# Side-chain replacements in a minibinder against a Streptomyces transcriptional regulator

The target is a transcriptional regulator from Streptomyces, or possibly one domain of it.

Target sequence: MTITPPCDSLAVVTEEPWRVRFQREDELVEQLQSQLLEAAKRRAAALHDGVAELGTVYKVAKAVGKSYTAVSHAIKKYPTTE

Starting binder: MSDREILSKISSNLSLISDLIKDNKDELESEASSSGGGNTIAAQLKAVKKRLKDLYNEVKARVAASDD

Every structure and every effect on binding described here is computed, and none is measured.

## 1. I6F, D23Q and L55Q

In the starting binder, the first baseline, I6 on helix 1 touches target W18, R19 and F22, and D23 forms a backbone hydrogen bond with target K77. L55 on helix 2 meets target W18, R21 and F22. The variant is predicted to bind worse. F6 loses target R19, Q23 only grazes target K77, and Q55 keeps target R21 alone. Polar glutamine probably suits the aromatic patch less well than leucine.

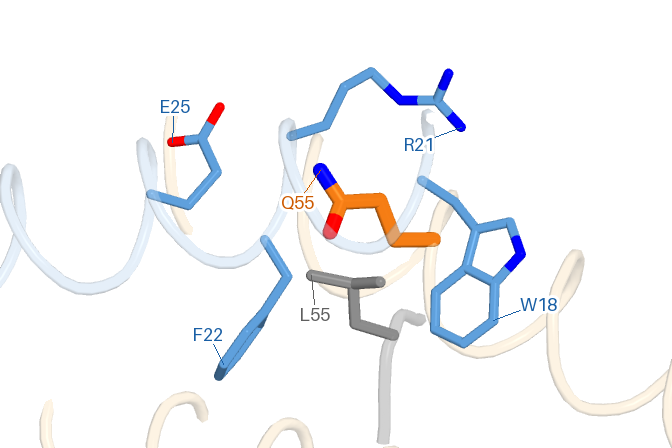
L55Q beside target W18, R21, F22 and E25, with the old side chain gray, the new one orange and target residues blue. Dashes in these pictures mark polar contacts in a single prediction; only those that persist from model to model count as bonds in the text.

## 2. D3L, N13L and D23N

On helix 1, binder D3 touches target W18 and forms a salt bridge with target R19. N13 hydrogen-bonds to target D26 and touches target V29, while D23 bonds to target K77. Predicted binding is about the same, so the baseline stays. These polar bonds all disappear, but L3 still touches target W18 and L13 lies against target D26 and V29. Either the bonds contribute little or nonpolar contact compensates.

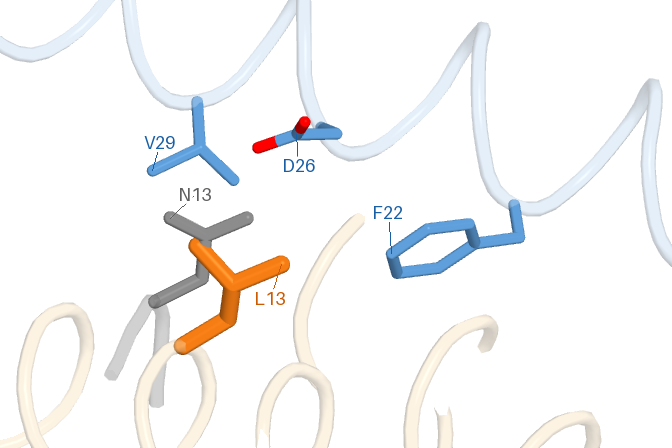
N13L beside target F22, D26 and V29.

## 3. K9V, N13V and N24I

Along helix 1, binder K9 touches target F22 and pairs with target D26, to which N13 also bonds. N24 meets target L36 and hydrogen-bonds to target K77. This combination is expected to bind worse. Both valines touch target F22 and I24 keeps target L36, but their polar bonds are gone. Leaving the target's aspartate without these partners may be costly, and valine is a poor helix former.

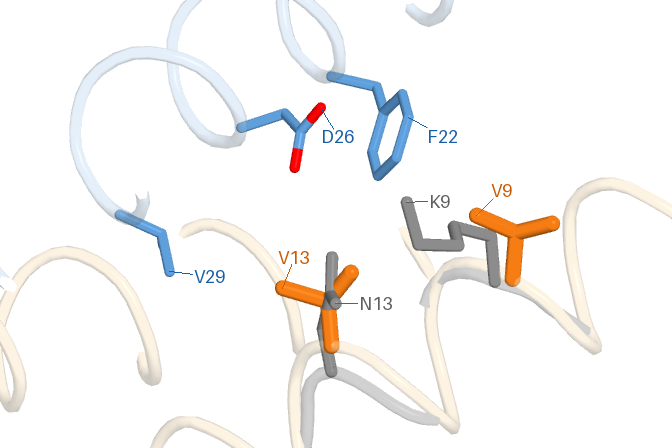
N13V and K9V near target F22, D26 and V29, with the old binder overlaid on the new pose.

## 4. K9A, N13V and V48P

Binder K9 and N13 both engage target D26, and V48 in helix 2 rests against target L28. The prediction is for worse binding. A9 touches only target F22, V13 touches target F22 and V29, and P48 reaches target L28 and V29. Likely costs are the lost bonds to the aspartate and the proline, which cannot donate a helical backbone hydrogen bond.

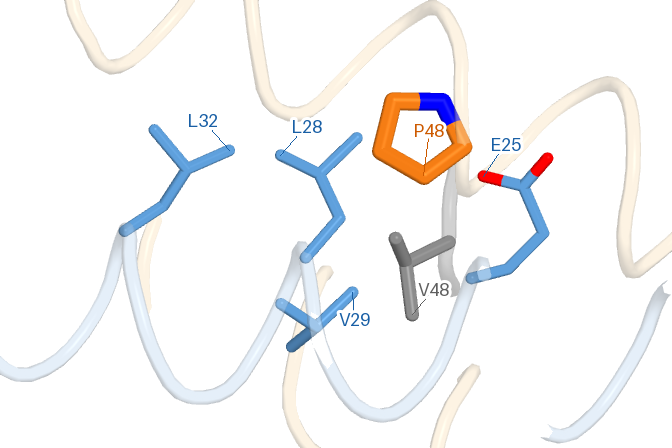
V48P among target E25, L28, V29 and L32.

## 5. M1T, D26K and R51H

The binder's terminal M1 makes a backbone hydrogen bond with target R19, its D26 on helix 1 touches target A70, and its R51 on helix 2 pairs with target E25. The variant is modelled as binding worse. T1 and K26 have no lasting contacts, while H51 hydrogen-bonds to target E25. Shorter and mostly neutral, histidine is plausibly a weaker partner for glutamate.

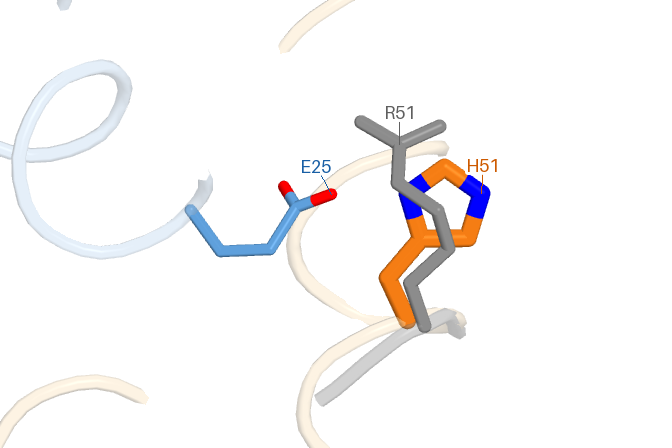
R51H beside target E25, with the old binder overlaid on the new pose.

## 6. I6W, L45T and L55W

Binder I6 and L55 approach target W18 and F22 from different helices, and L45 on helix 2 meets target L32. Predicted binding is far worse. The binder cannot be placed reliably, so contacts offer no explanation. Two tryptophans might crowd the aromatic patch, and threonine offers less nonpolar surface than leucine.

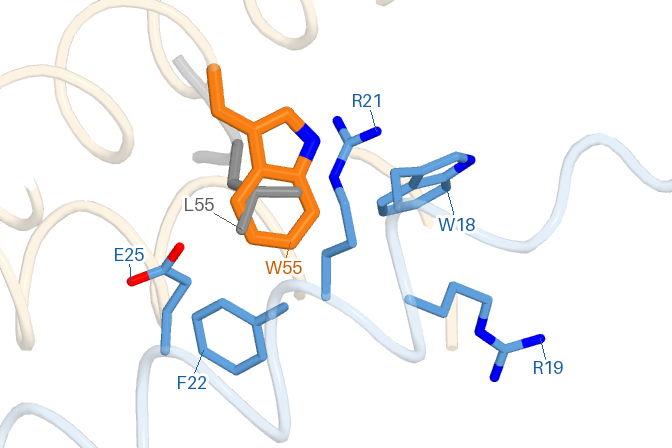
L55W with target W18, R19, R21, F22 and E25.

## 7. I6V, D23P and Q44T

Binder I6 contacts target W18, R19 and F22, D23 bonds to target K77, and Q44 on helix 2 lies against target L32. Together the replacements give worse predicted binding. V6 loses target R19 and P23 scarcely reaches target K77, though T44 keeps target L32. Proline may distort helix 1, but its effect cannot be separated from the others.

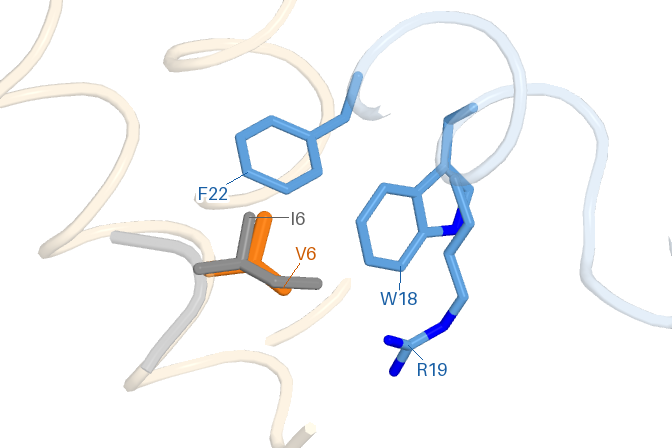
I6V beside target W18, R19 and F22.

## 8. E31D, R51S and L55F

Binder E31 on helix 1 grazes target A39, R51 pairs with target E25, and L55 touches target W18, R21 and F22. This variant is predicted to bind worse. D31 makes no stable contact, S51 hydrogen-bonds to target E25, and F55 touches target R21 and F22. The missing salt bridge may matter, as may exchanging leucine for a rigid ring.

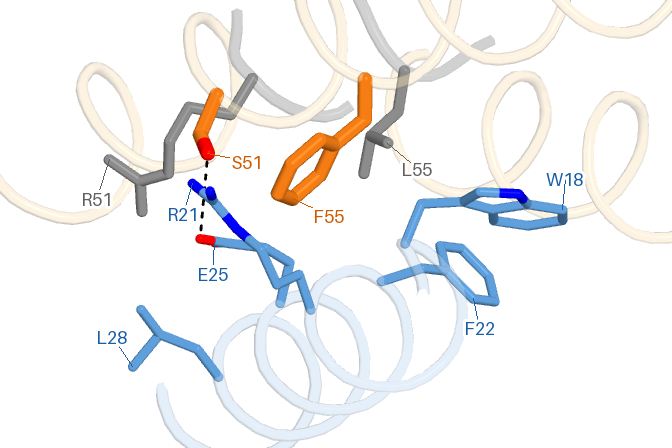
L55F and R51S with target W18, R21, F22, E25 and L28.

## 9. N24W, S30E and L55W

Binder N24 contacts target L36 and K77, S30 late in helix 1 brushes target R43, and L55 sits at the aromatic patch. Worse binding is predicted. The modelled arrangement is too uncertain to assign new contacts. Variant 6 shares both this uncertainty and L55W, which suggests, without isolating it, that tryptophan is too bulky there.

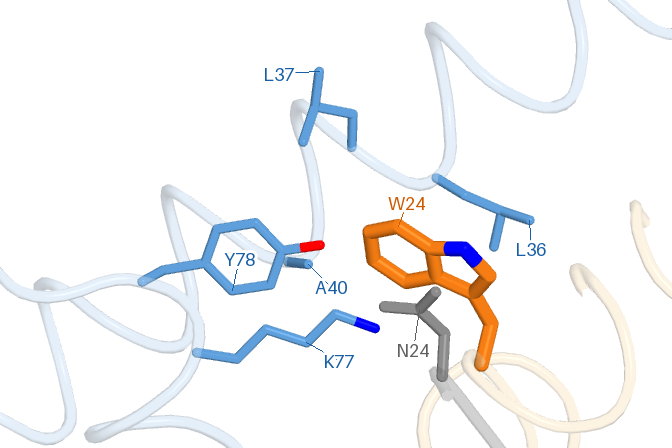
N24W with target L36, L37, A40, K77 and Y78.

## 10. L16E, L20R and E31S

Midway along helix 1, binder L16 touches target Q33 and L20 touches target Q33 and L36. Farther on, E31 grazes target A39. The variant is computed to bind worse. E16 and R20 retain only glancing contact, and S31 has none that persists. Charged side chains probably favor water over the surface that the leucines cover.

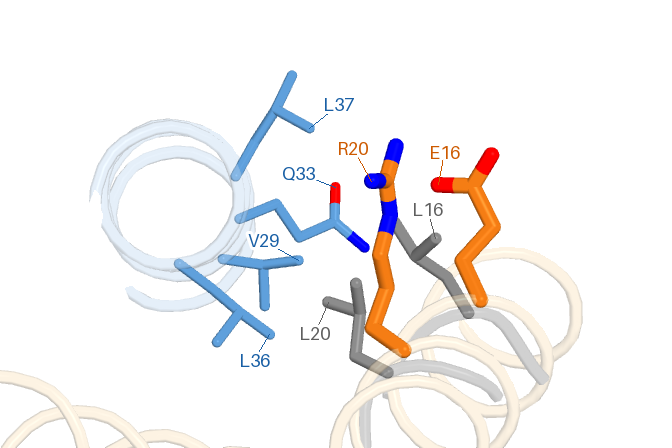
L20R and L16E near target V29, Q33, L36 and L37.

## 11. S2T, L16A and A64S

Binder L16 lies against target Q33, whereas S2 and A64, near the chain ends, have no regular partner. Binding is expected to be worse. None of the new residues holds a contact, and binder N13 loses target V29. As the only interface replacement, L16A is the likeliest cause, with alanine apparently too short to reach.

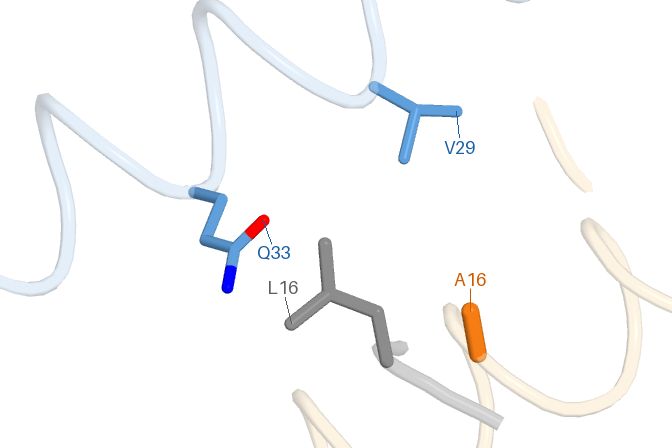
L16A beside target V29 and Q33.

## 12. K9R, E27V and S30D

On helix 1, binder K9 engages target F22 and D26, E27 touches target A40 and pairs with target R43, and S30 brushes that arginine. The variant is predicted to bind better and becomes the baseline.

R9 keeps the lysine's partners and adds a salt bridge to target E30. V27 nestles against target L36, A39, A40 and R43. D30 pairs with target R43 and K66, and binder E29 also gains target K66. The replacements may cooperate, with valine covering a largely nonpolar patch while aspartate takes over the charge pairing.

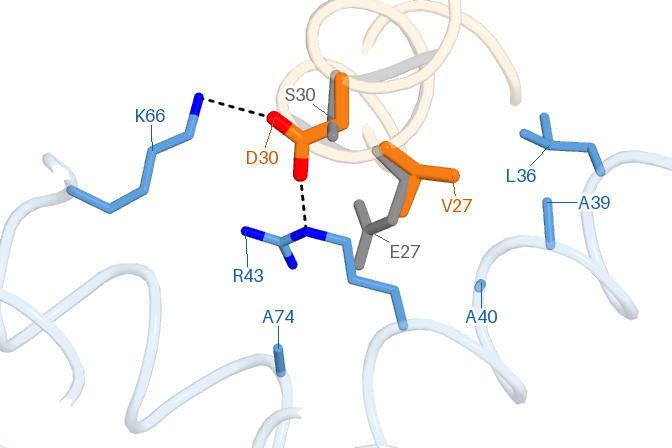
E27V and S30D with target L36, A39, A40, R43, K66 and A74.

## 13. V27I, L45Y and R62W

Binder V27 occupies the patch around target A40, while on helix 2, L45 touches target L32 and R62 touches target W18. Against the new baseline, predicted binding is worse. I27 loses target R43, Y45 adds hydrogen bonds to the backbone of target L32 and Q33, and W62 keeps target W18. Binder D26 gains a salt bridge to target R43, but those from R9 to target E30 and E29 to target K66 vanish. Larger side chains may shift the binder's seating.

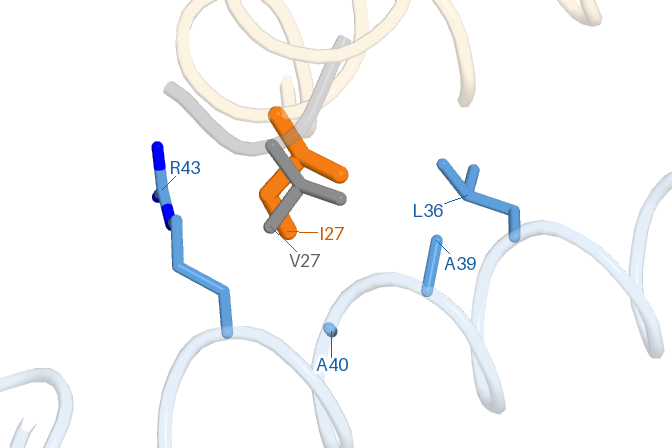
V27I against target L36, A39, A40 and R43.

## 14. K25R, S35A and V48A

Binder K25 and S35 on helix 1 lack stable target contacts, while V48 touches target L28. The variant is predicted to bind about equally well and is not kept. R25 and A35 stay off the interface, and A48 only skims target E25 and L28. The valine's contact therefore seems a modest contribution.

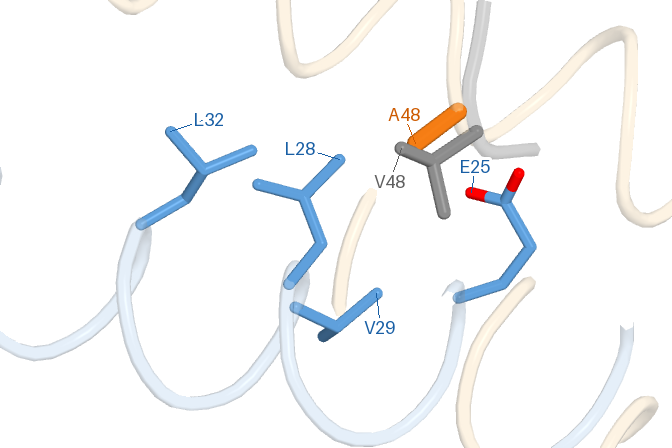
V48A among target E25, L28, V29 and L32.

## 15. I10F, V27W and D30Q

On helix 1, binder I10 touches target F22, V27 covers the patch around target A40, and D30 pairs with target R43 and K66. The model predicts far worse binding. F10 keeps target F22, but W27 leaves target L36, A39 and A40, lying instead against target R43, L47, K66 and A74. Q30 hydrogen-bonds to target K66. Tryptophan probably overfills the valine's site, and neutral glutamine cannot maintain the salt bridges.

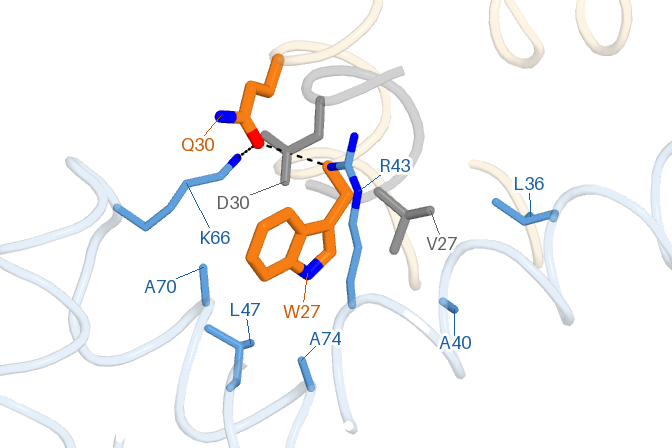
V27W and D30Q with target L36, A40, R43, L47, K66 and A74.

## 16. D3E, T40S and A43S

Binder D3 touches target W18 and pairs with target R19. T40 in the connecting loop and A43 on helix 2 have no consistent target partners. The variant is expected to bind better, and all three replacements join the baseline. E3 keeps target W18 but lacks the salt bridge in this model, and neither serine engages the target. The contacts do not explain the gain.

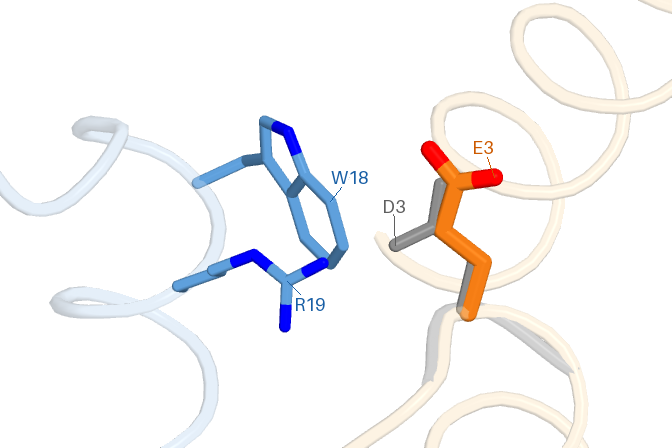
D3E beside target W18 and R19, with the old binder overlaid on the new pose.

## 17. I6Q, L45A and L55F

Binder I6 contacts target W18, R19 and F22, L45 meets target L32, and L55 now touches target R21 and F22. Far worse binding is predicted. Q6 keeps only target W18 and A45 hardly reaches target L32, although F55 adds target W18. The loss of nonpolar coverage on both helices probably outweighs anything the ring provides.

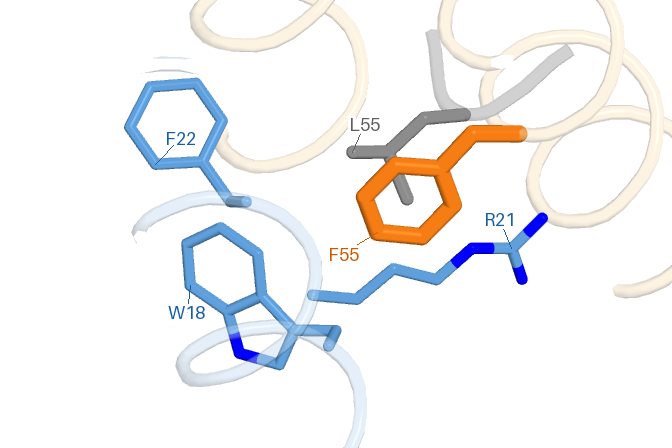
L55F beside target W18, R21 and F22.

## 18. D19N, D23L and D68Q

In this baseline, binder D19 and D23 on helix 1 and the terminal D68 make no persistent target contact. The variant is predicted to bind better, and its replacements are kept. The new residues also stay clear of the target, so contacts cannot account for the result. Reduced negative charge or leucine's preference for helices might contribute.

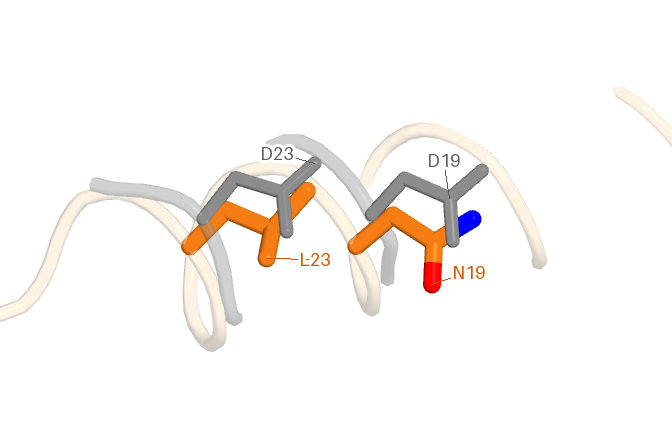
D19N and D23L, with no target residue near enough to draw.

## The resulting design and what the predictions favor

Variant 18 is the best design overall and is predicted to bind far better than the start, with a confidently modelled interface. It carries D3E, K9R, D19N, D23L, E27V, S30D, T40S, A43S and D68Q.

Final binder: MSEREILSRISSNLSLISNLIKLNKDVLEDEASSSGGGNSIASQLKAVKKRLKDLYNEVKARVAASDQ

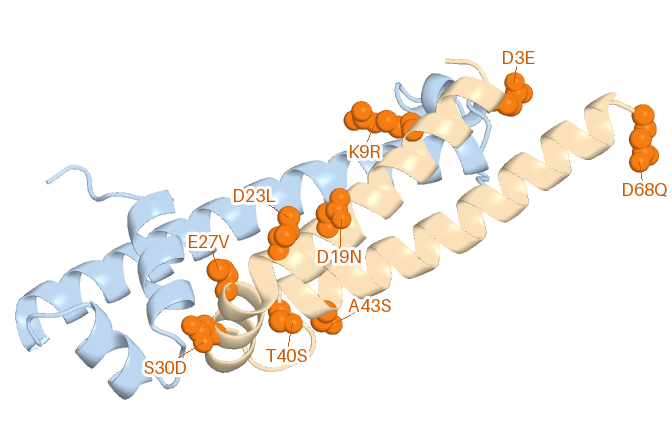
The final complex, with the target pale blue, the binder pale orange and side chains that differ from the start as orange spheres.

The predictions favor a strip of medium-sized aliphatic side chains, although grouped replacements make each positional preference an inference. Binder I6, I10 and L55 cover the aromatic patch around target F22. L16 and L20 meet target Q33, L45 meets target L32, and a compact valine at 27 suits target L36, A39 and A40.

Around this strip, the predictions favor complementary charges: binder arginines at 9 and 51 facing target D26 and E25, and acidic residues at 26, 29 and 30 facing target K66 and R43. Binder E3 pairs with target R19 in the final model, though that bridge appears dispensable. Leucine at binder position 13 and alanine at 48 seem tolerated.

The binder changes to avoid, on these predictions, are aromatic rings at 6, 27 and 55, small or polar residues at 6, 16, 20, 45 and 55, proline within either helix, and loss of charge at 9, 30 or 51.